The target was a bacterial IclR family transcriptional regulator.

Target sequence: MTISTNASSSIKRALRVMKALKGHSLNGISNGELAKALNESPANITRALNTLVDEGMAQRLDSGRYAPGMMLLQIAQSFANEMASTQARIAEMNQRVLAGSRN

Starting minibinder sequence: SNAVLAFFKRAKAAVVNSLERQVRRTERKIDELDGDEDEEEKERLENEINDIKIEIRFKEVVYDFAYDIKKEKFAAAEAAAQ

Predicted complex (target, then binder):
Amino acid sequence: MTISTNASSSIKRALRVMKALKGHSLNGISNGELAKALNESPANITRALNTLVDEGMAQRLDSGRYAPGMMLLQIAQSFANEMASTQARIAEMNQRVLAGSRN
Amino acid sequence: SNAVLAFFKRAKAAVVNSLERQVRRTERKIDELDGDEDEEEKERLENEINDIKIEIRFKEVVYDFAYDIKKEKFAAAEAAAQ
Repeated sequence: MTISTNASSSIKRALRVMKALKGHSLNGISNGELAKALNESPANITRALNTLVDEGMAQRLDSGRYAPGMMLLQIAQSFANEMASTQARIAEMNQRVLAGSRN
Repeated sequence: SNAVLAFFKRAKAAVVNSLERQVRRTERKIDELDGDEDEEEKERLENEINDIKIEIRFKEVVYDFAYDIKKEKFAAAEAAAQ
């Protein structure tokens, strides 16, 4: 067995937890609820959450529940804005191509 | 709007499909290895596959969060206009 295999499993779990935080920005979700939703031990979920909090991908609310972290939300917001701008540019370019092709 | 959200879905699919093709190419490299003499190279390629699969999962998280952020903003803007 390689160290890479064990690290990959732990990383994949953290990513599953990060995905499961979606939609819980306001009130959060508990480590117990996450453990049930992901069919994982509470200990594994708590370790994943601690790592995600340290990296800014999750945040611990005053209630003790967890929400998407500020860094994760900033990355997603920045990407969402970029994608919307890119789509608008592509649509404009397509209109110019169509207009020019009629000449 | 619908055009922006549809673009998000297509972009996500394109990125994930590209990474999945890379996984399949790497798997074919493993299939071409010469038995026991290539065990170190096989392990390297397997680690590369695992890294790509991790990247796929992270990309899906980012796209899904970005999609919902824009969807919620569009819904709020429509409600305010009514």

All structures were computed and all effects judged by comparing predicted interfaces; nothing was measured.

## Candidate 1: F7Q, R57F and F65D

Combining F7Q, R57F and F65D in the starting binder was predicted to be very harmful. Originally, Phe7 in the binder's first helix lay against target Met83, Thr86, Gln87 and Ile90. In its second helix, Arg57 touched target Lys12 and Leu15, and Phe65 sat among target Lys22, Pro68, Leu72 and Leu73. The candidate could not be placed reliably on the target. Replacing two well-packed aromatic rings with polar groups was a plausible cause, although no single mutation could be blamed.

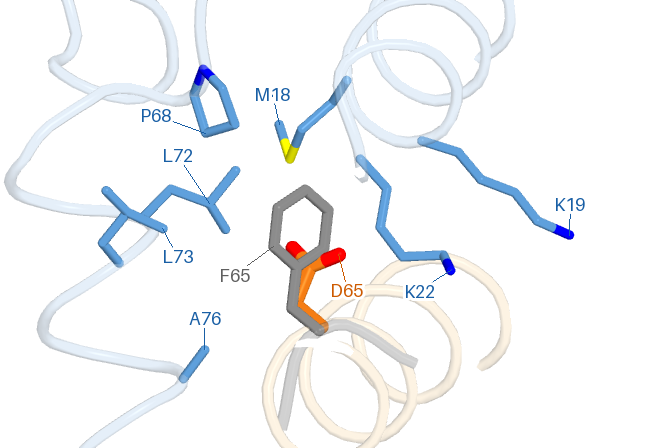
F65D overlaid on the earlier design's pose near target Lys22, Pro68, Leu72 and Leu73, with the old side chain in gray, the new one in orange and target residues in blue. Only one of the repeated predictions is pictured each time, with dashes for its possible hydrogen bonds; only those that persist from model to model count as bonds in the text.

## Candidate 2: F7Q, N47K and I69Q

F7Q, N47K and I69Q together were also predicted to do great harm. Binder Asn47 had made no consistent contact, whereas Ile69 had rested on target Ala76 and Gln77. Again, no dependable binding arrangement emerged. The shared F7Q cast suspicion on the loss of that ring, but it was never tested alone. The starting binder remained the working design.

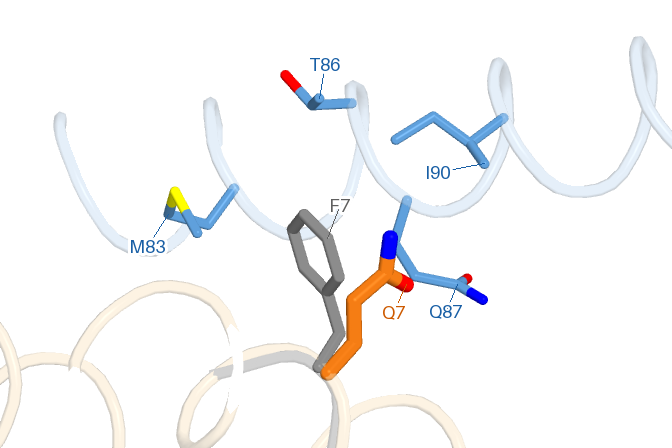
F7Q overlaid on the earlier design's pose, beside target Met83, Thr86, Gln87 and Ile90.

## Candidate 3: R57L

The single mutation R57L was predicted to be very helpful. Binder Arg57 had held its positive charge close to that of target Lys12. Leucine kept the contacts with target Lys12 and Leu15, and probably helped by removing the repulsion while offering a nonpolar surface. Elsewhere, binder Asn50 met target Ser8 and binder Glu60 formed a salt bridge with target Lys19, although binder Val62 lost contact with target Ile75. This candidate became the working design.

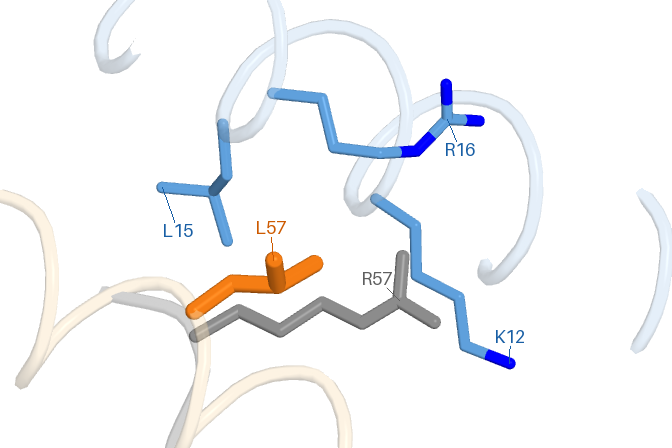
R57L beside target Lys12, Leu15 and Arg16.

## Candidate 4: N50D and I69Y

Pairing N50D with I69Y had a helpful predicted effect. At binder position 50, aspartate stayed against target Ser8 and turned a hydrogen bond with target Lys12 into a salt bridge. Further along the helix, Tyr69 gave up the isoleucine's contact with target Ala76, lay against target Gln77 and Ala80, and hydrogen-bonded to that glutamine. Either the charge pairing or the larger side chain could have been responsible, and both mutations were carried forward.

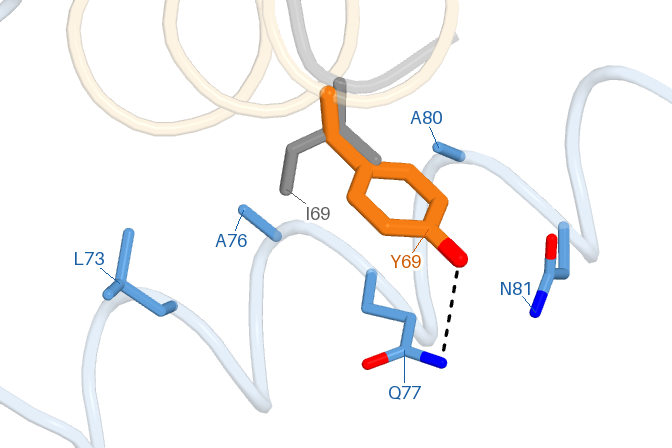
I69Y near target Ala76, Gln77 and Ala80.

## Candidate 5: Y63S

Y63S was predicted to be strongly harmful and was not kept. Tyr63, in the binder's second helix, had covered target Phe79 and Met83, whereas serine only grazed the phenylalanine. Binder Val62 regained target Ile75, but binder Leu57 and Glu60 lost their packing against target Arg16 and Lys19, respectively. Serine was presumably too small and polar to cover this hydrophobic patch.

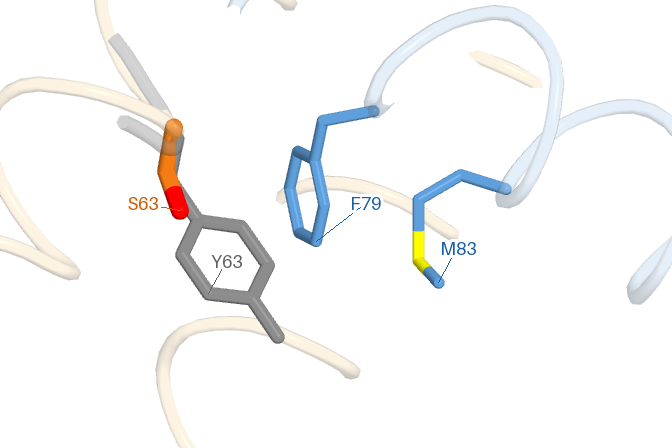
Y63S with target Phe79 and Met83.

## Candidate 6: D50Y

For D50Y, the predicted effect was very harmful. The tyrosine touched target Ser8 and hydrogen-bonded to its backbone, but the salt bridge to target Lys12 disappeared. Target Leu15 also lost contact with binder Phe58 and gained one with binder Ile54. The lost interaction with the lysine, the bulk of the ring, or both may have been responsible. The working design retained Asp50.

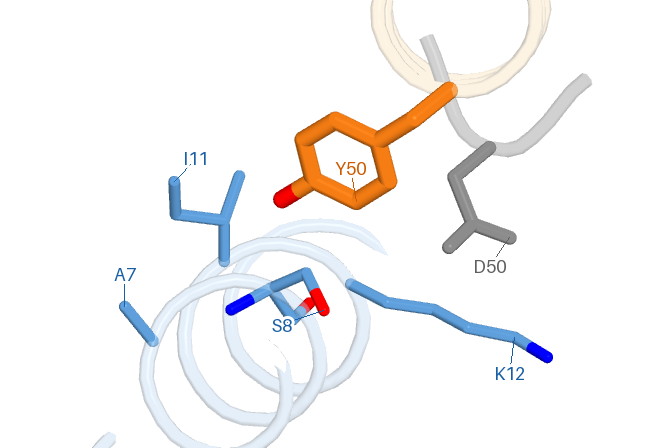
D50Y near target Ala7, Ser8, Ile11 and Lys12.

## Candidate 7: F58W

Enlarging an aromatic residue of the second helix, through F58W, was predicted to be helpful. Phenylalanine had contacted target Leu15, and tryptophan kept that contact while reaching target Ile75. The larger ring system appeared to span these two hydrophobic residues better, and the gain came despite the loss of the hydrogen bond between binder Tyr69 and target Gln77. Trp58 entered the working design.

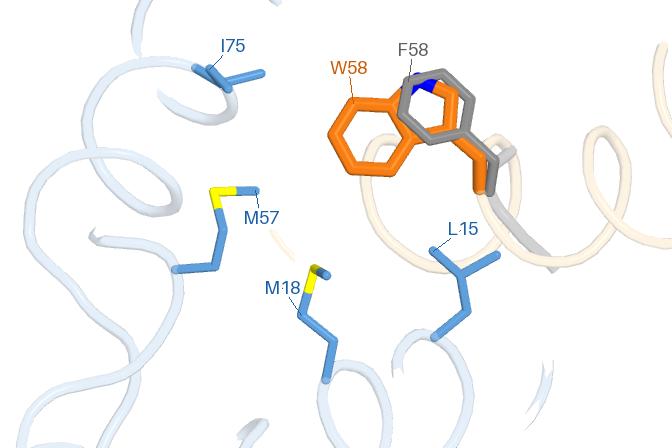
F58W among target Leu15, Met18, Met57 and Ile75.

## Candidate 8: A66S

A66S was predicted to be harmless, with no clear benefit. Like alanine, serine lay against target Ala80, and it added both packing and a backbone hydrogen bond with target Ala76. Meanwhile, binder Phe65 lost its contact with target Leu73. That loss, or the cost of removing water from a hydroxyl group, may have offset the new bond. The binder kept Ala66.

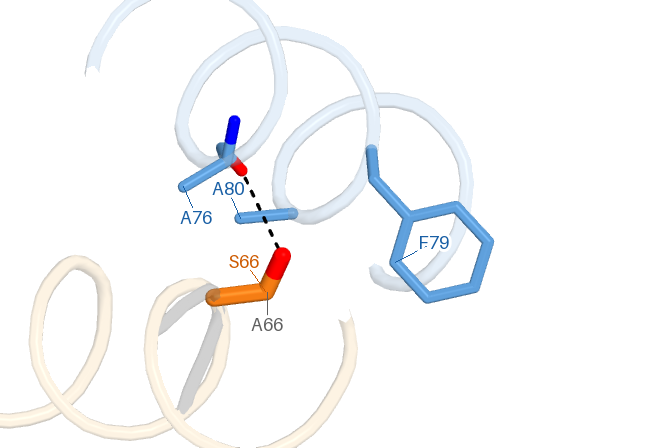
A66S beside target Ala76, Phe79 and Ala80.

## Candidate 9: F7S and L57D

Together, F7S and L57D were predicted to be highly harmful, and neither was adopted. Binder Ser7 touched only target Gln87, giving up Met83, Thr86 and Ile90. Binder Asp57 remained against target Leu15 and formed a salt bridge with target Lys19, but no longer touched target Lys12. Binder Glu60 also lost its packing on target Lys19, while binder Trp58 gained target Met18. The new charge pair apparently could not make up for the lost nonpolar surface, though the two mutations' shares were not separable.

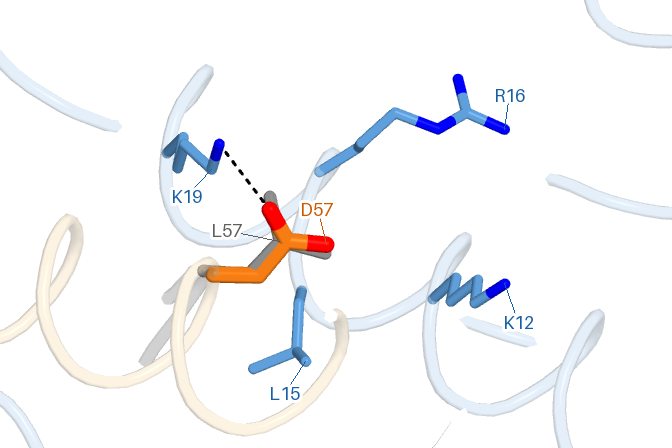
L57D near target Lys12, Leu15, Arg16 and Lys19.

## Candidate 10: F8M, K53E and F74Y

The combination of F8M, K53E and F74Y was predicted to be helpful. In the binder's first helix, Met8 took over the phenylalanine's contacts with target Ala80 and Met83. In the second, Lys53 had only brushed target Lys12, whereas Glu53 formed a salt bridge with it. Binder Tyr74 made marginal contact with target Ala84, where phenylalanine had had no steady partner. The charge reversal offered the clearest chemical explanation, but it was not isolated. All three mutations passed into the working design.

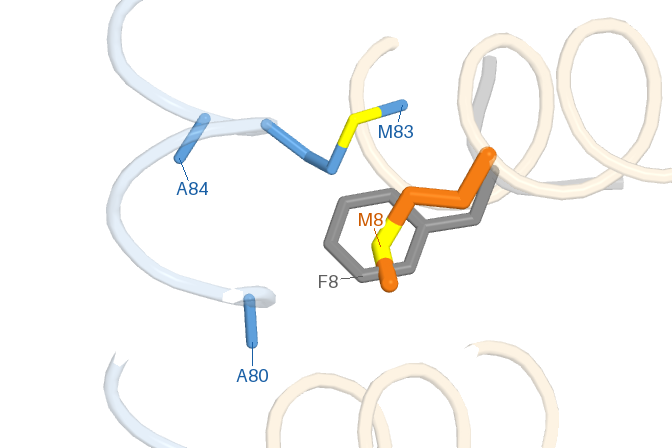
F8M with target Ala80, Met83 and Ala84.

## Candidate 11: D50N

Restoring asparagine through D50N was predicted to be harmless. Contact with target Ser8 persisted, the salt bridge to target Lys12 became a hydrogen bond, and binder Val4 lost contact with target Gln87. A charge at position 50 thus seemed dispensable here, perhaps because binder Glu53 now also paired with that lysine. With nothing gained, Asp50 stayed.

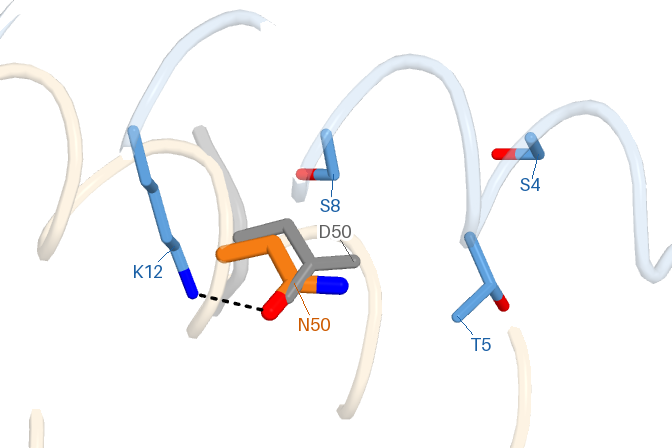
D50N near target Ser4, Thr5, Ser8 and Lys12.

## Candidate 12: K70Q

The prediction for K70Q was essentially neutral. Binder Lys70 had rested on target Ala80 and hydrogen-bonded to target Asn81. Glutamine lost the bond and scarcely reached the alanine, while binder Ala66 picked up target Phe79. The hydrogen bond probably contributed little, as is common where water can compete for polar groups. The working design was unchanged.

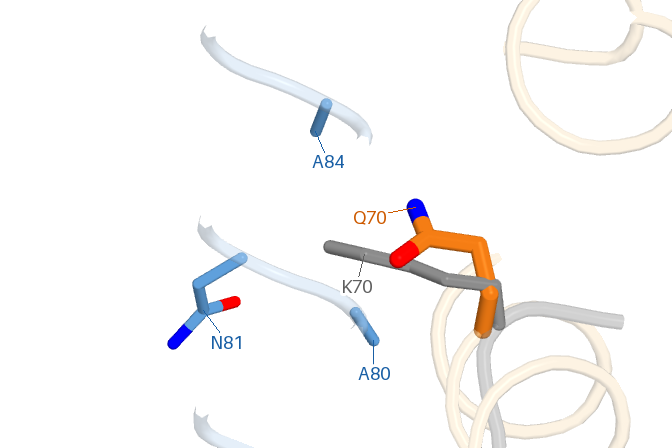
K70Q beside target Ala80, Asn81 and Ala84.

## Candidate 13: K73E

The charge reversal K73E was predicted to be harmless but no improvement, and it was set aside. Neither side chain at this second-helix position made steady contact with the target, which probably explained the tolerance. Binder Tyr69 recovered its hydrogen bond to target Gln77, and binder Lys70 settled against target Asn81, without evident benefit.

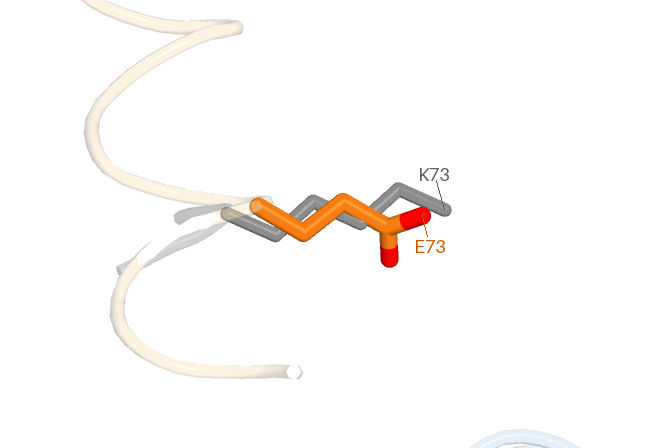
K73E, with no target residue near enough to be drawn.

## Candidate 14: A3R

Near the start of the binder's first helix, A3R made no appreciable predicted difference. Alanine had only skimmed target Gln87, and arginine did the same despite its length. The added charge appeared to find no partner, and the binder retained Ala3.

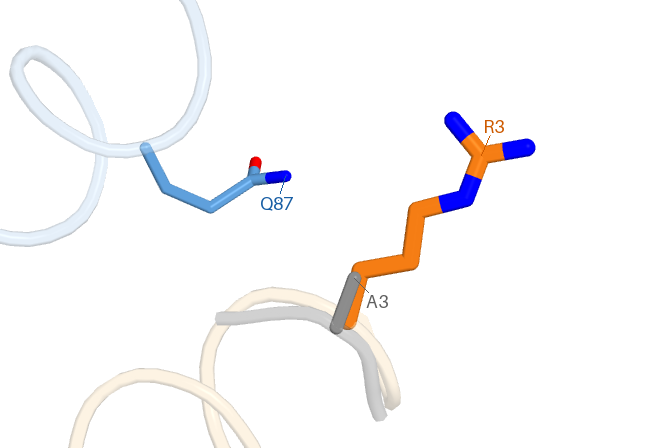
A3R next to target Gln87.

## Candidate 15: F7L, N47D and Y69I

As a group, F7L, N47D and Y69I were predicted to be harmless, and none was carried forward. Binder Leu7 held target Met83, Thr86 and Gln87 but fell short of Ile90. Binder Asp47 lightly touched target Thr5, and Ile69 lay on target Ala76 and Gln77, giving up the tyrosine's contact with Ala80. Binder Ala3 and Glu53 gained packing against target Gln87 and Lys12, respectively. Leucine seemed to preserve nonpolar coverage that glutamine and serine could not, and tyrosine did not appear essential at position 69, although opposing effects might have cancelled.

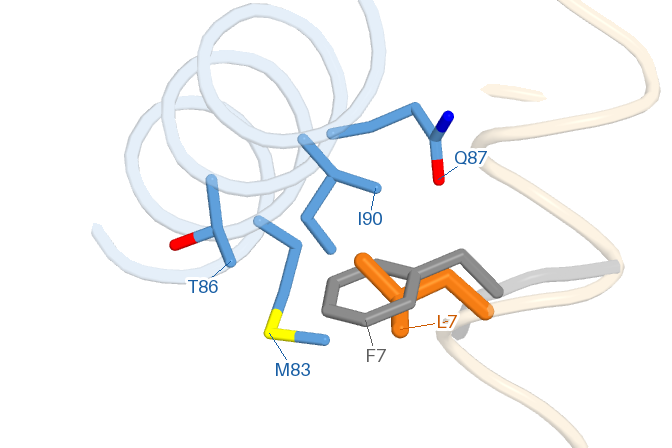
F7L among target Met83, Thr86, Gln87 and Ile90.

## Candidate 16: F65Y

Adding a hydroxyl group through F65Y was predicted to be neutral. The ring kept its contacts with target Lys22, Pro68, Leu72 and Leu73, and the tyrosine formed hydrogen bonds to the backbone of target Met18 and Lys22. These bonds may merely have repaid the cost of taking the hydroxyl out of water. Phe65 remained in the working design.

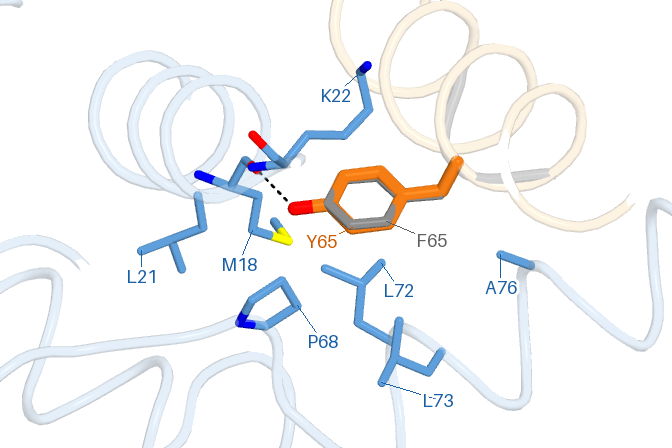
F65Y with target Met18, Lys22, Pro68, Leu72 and Leu73.

## Candidate 17: Y63F

Removing a hydroxyl group through Y63F was predicted to be harmless. Both rings lay against target Phe79. Set beside the large predicted penalty for serine, this suggested that the ring was what mattered at binder position 63. The mutation offered no advantage and was not adopted.

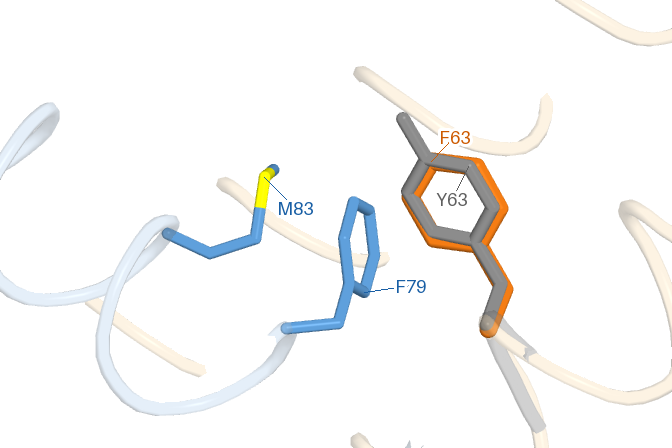
Y63F beside target Phe79 and Met83.

## The final design and the target's preferences

The best design overall was candidate 10, which carried F8M, N50D, K53E, R57L, F58W, I69Y and F74Y. Its interface was modelled with confidence and was predicted to be far better than that of the starting binder.

Final minibinder sequence: SNAVLAFMKRAKAAVVNSLERQVRRTERKIDELDGDEDEEEKERLENEIDDIEIEILWKEVVYDFAYDYKKEKYAAAEAAAQ

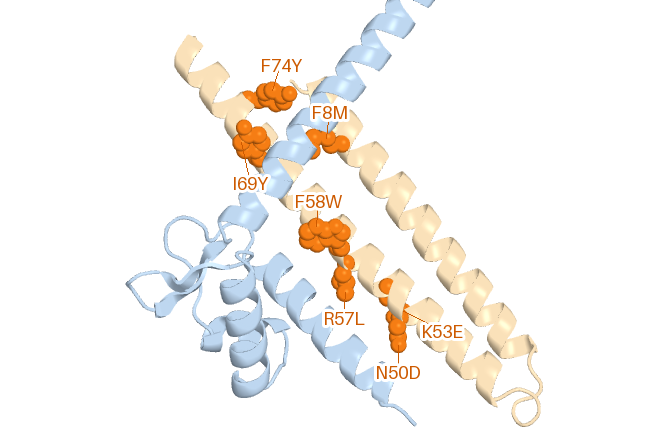
The whole final complex, with the target in pale blue, the binder in pale orange and the side chains that differ from the start as orange spheres.

The predictions favored a hydrophobic face along the binder's second helix. Its best-supported features were leucine at position 57 against target Lys12 and Leu15, tryptophan at 58 against target Leu15, Met57 and Ile75, and an aromatic ring at 63 against target Phe79. Either phenylalanine or tyrosine suited position 65, beside target Pro68, Leu72 and Leu73. On the first helix, the predictions favored a sizeable nonpolar residue at position 7, facing the target surface from Met83 to Ile90, although that evidence came only from combined mutations.

Around this face, the favored design matched the target's lysines with acidic residues: binder Asp50 and Glu53 with target Lys12, binder Glu60 with target Lys19, and binder Asp68 with target Lys22. The last two pairs were never tested by mutation, and asparagine served equally well at position 50 once Glu53 was present.

The predictions disfavored arginine at binder position 57, tyrosine at 50 and serine at 63, as well as combinations that put glutamine or serine at 7, or aspartate at 57 or 65. Extra hydrogen bonds to the target backbone from positions 65 and 66, and the peripheral mutations at 3, 70 and 73, brought no predicted gain.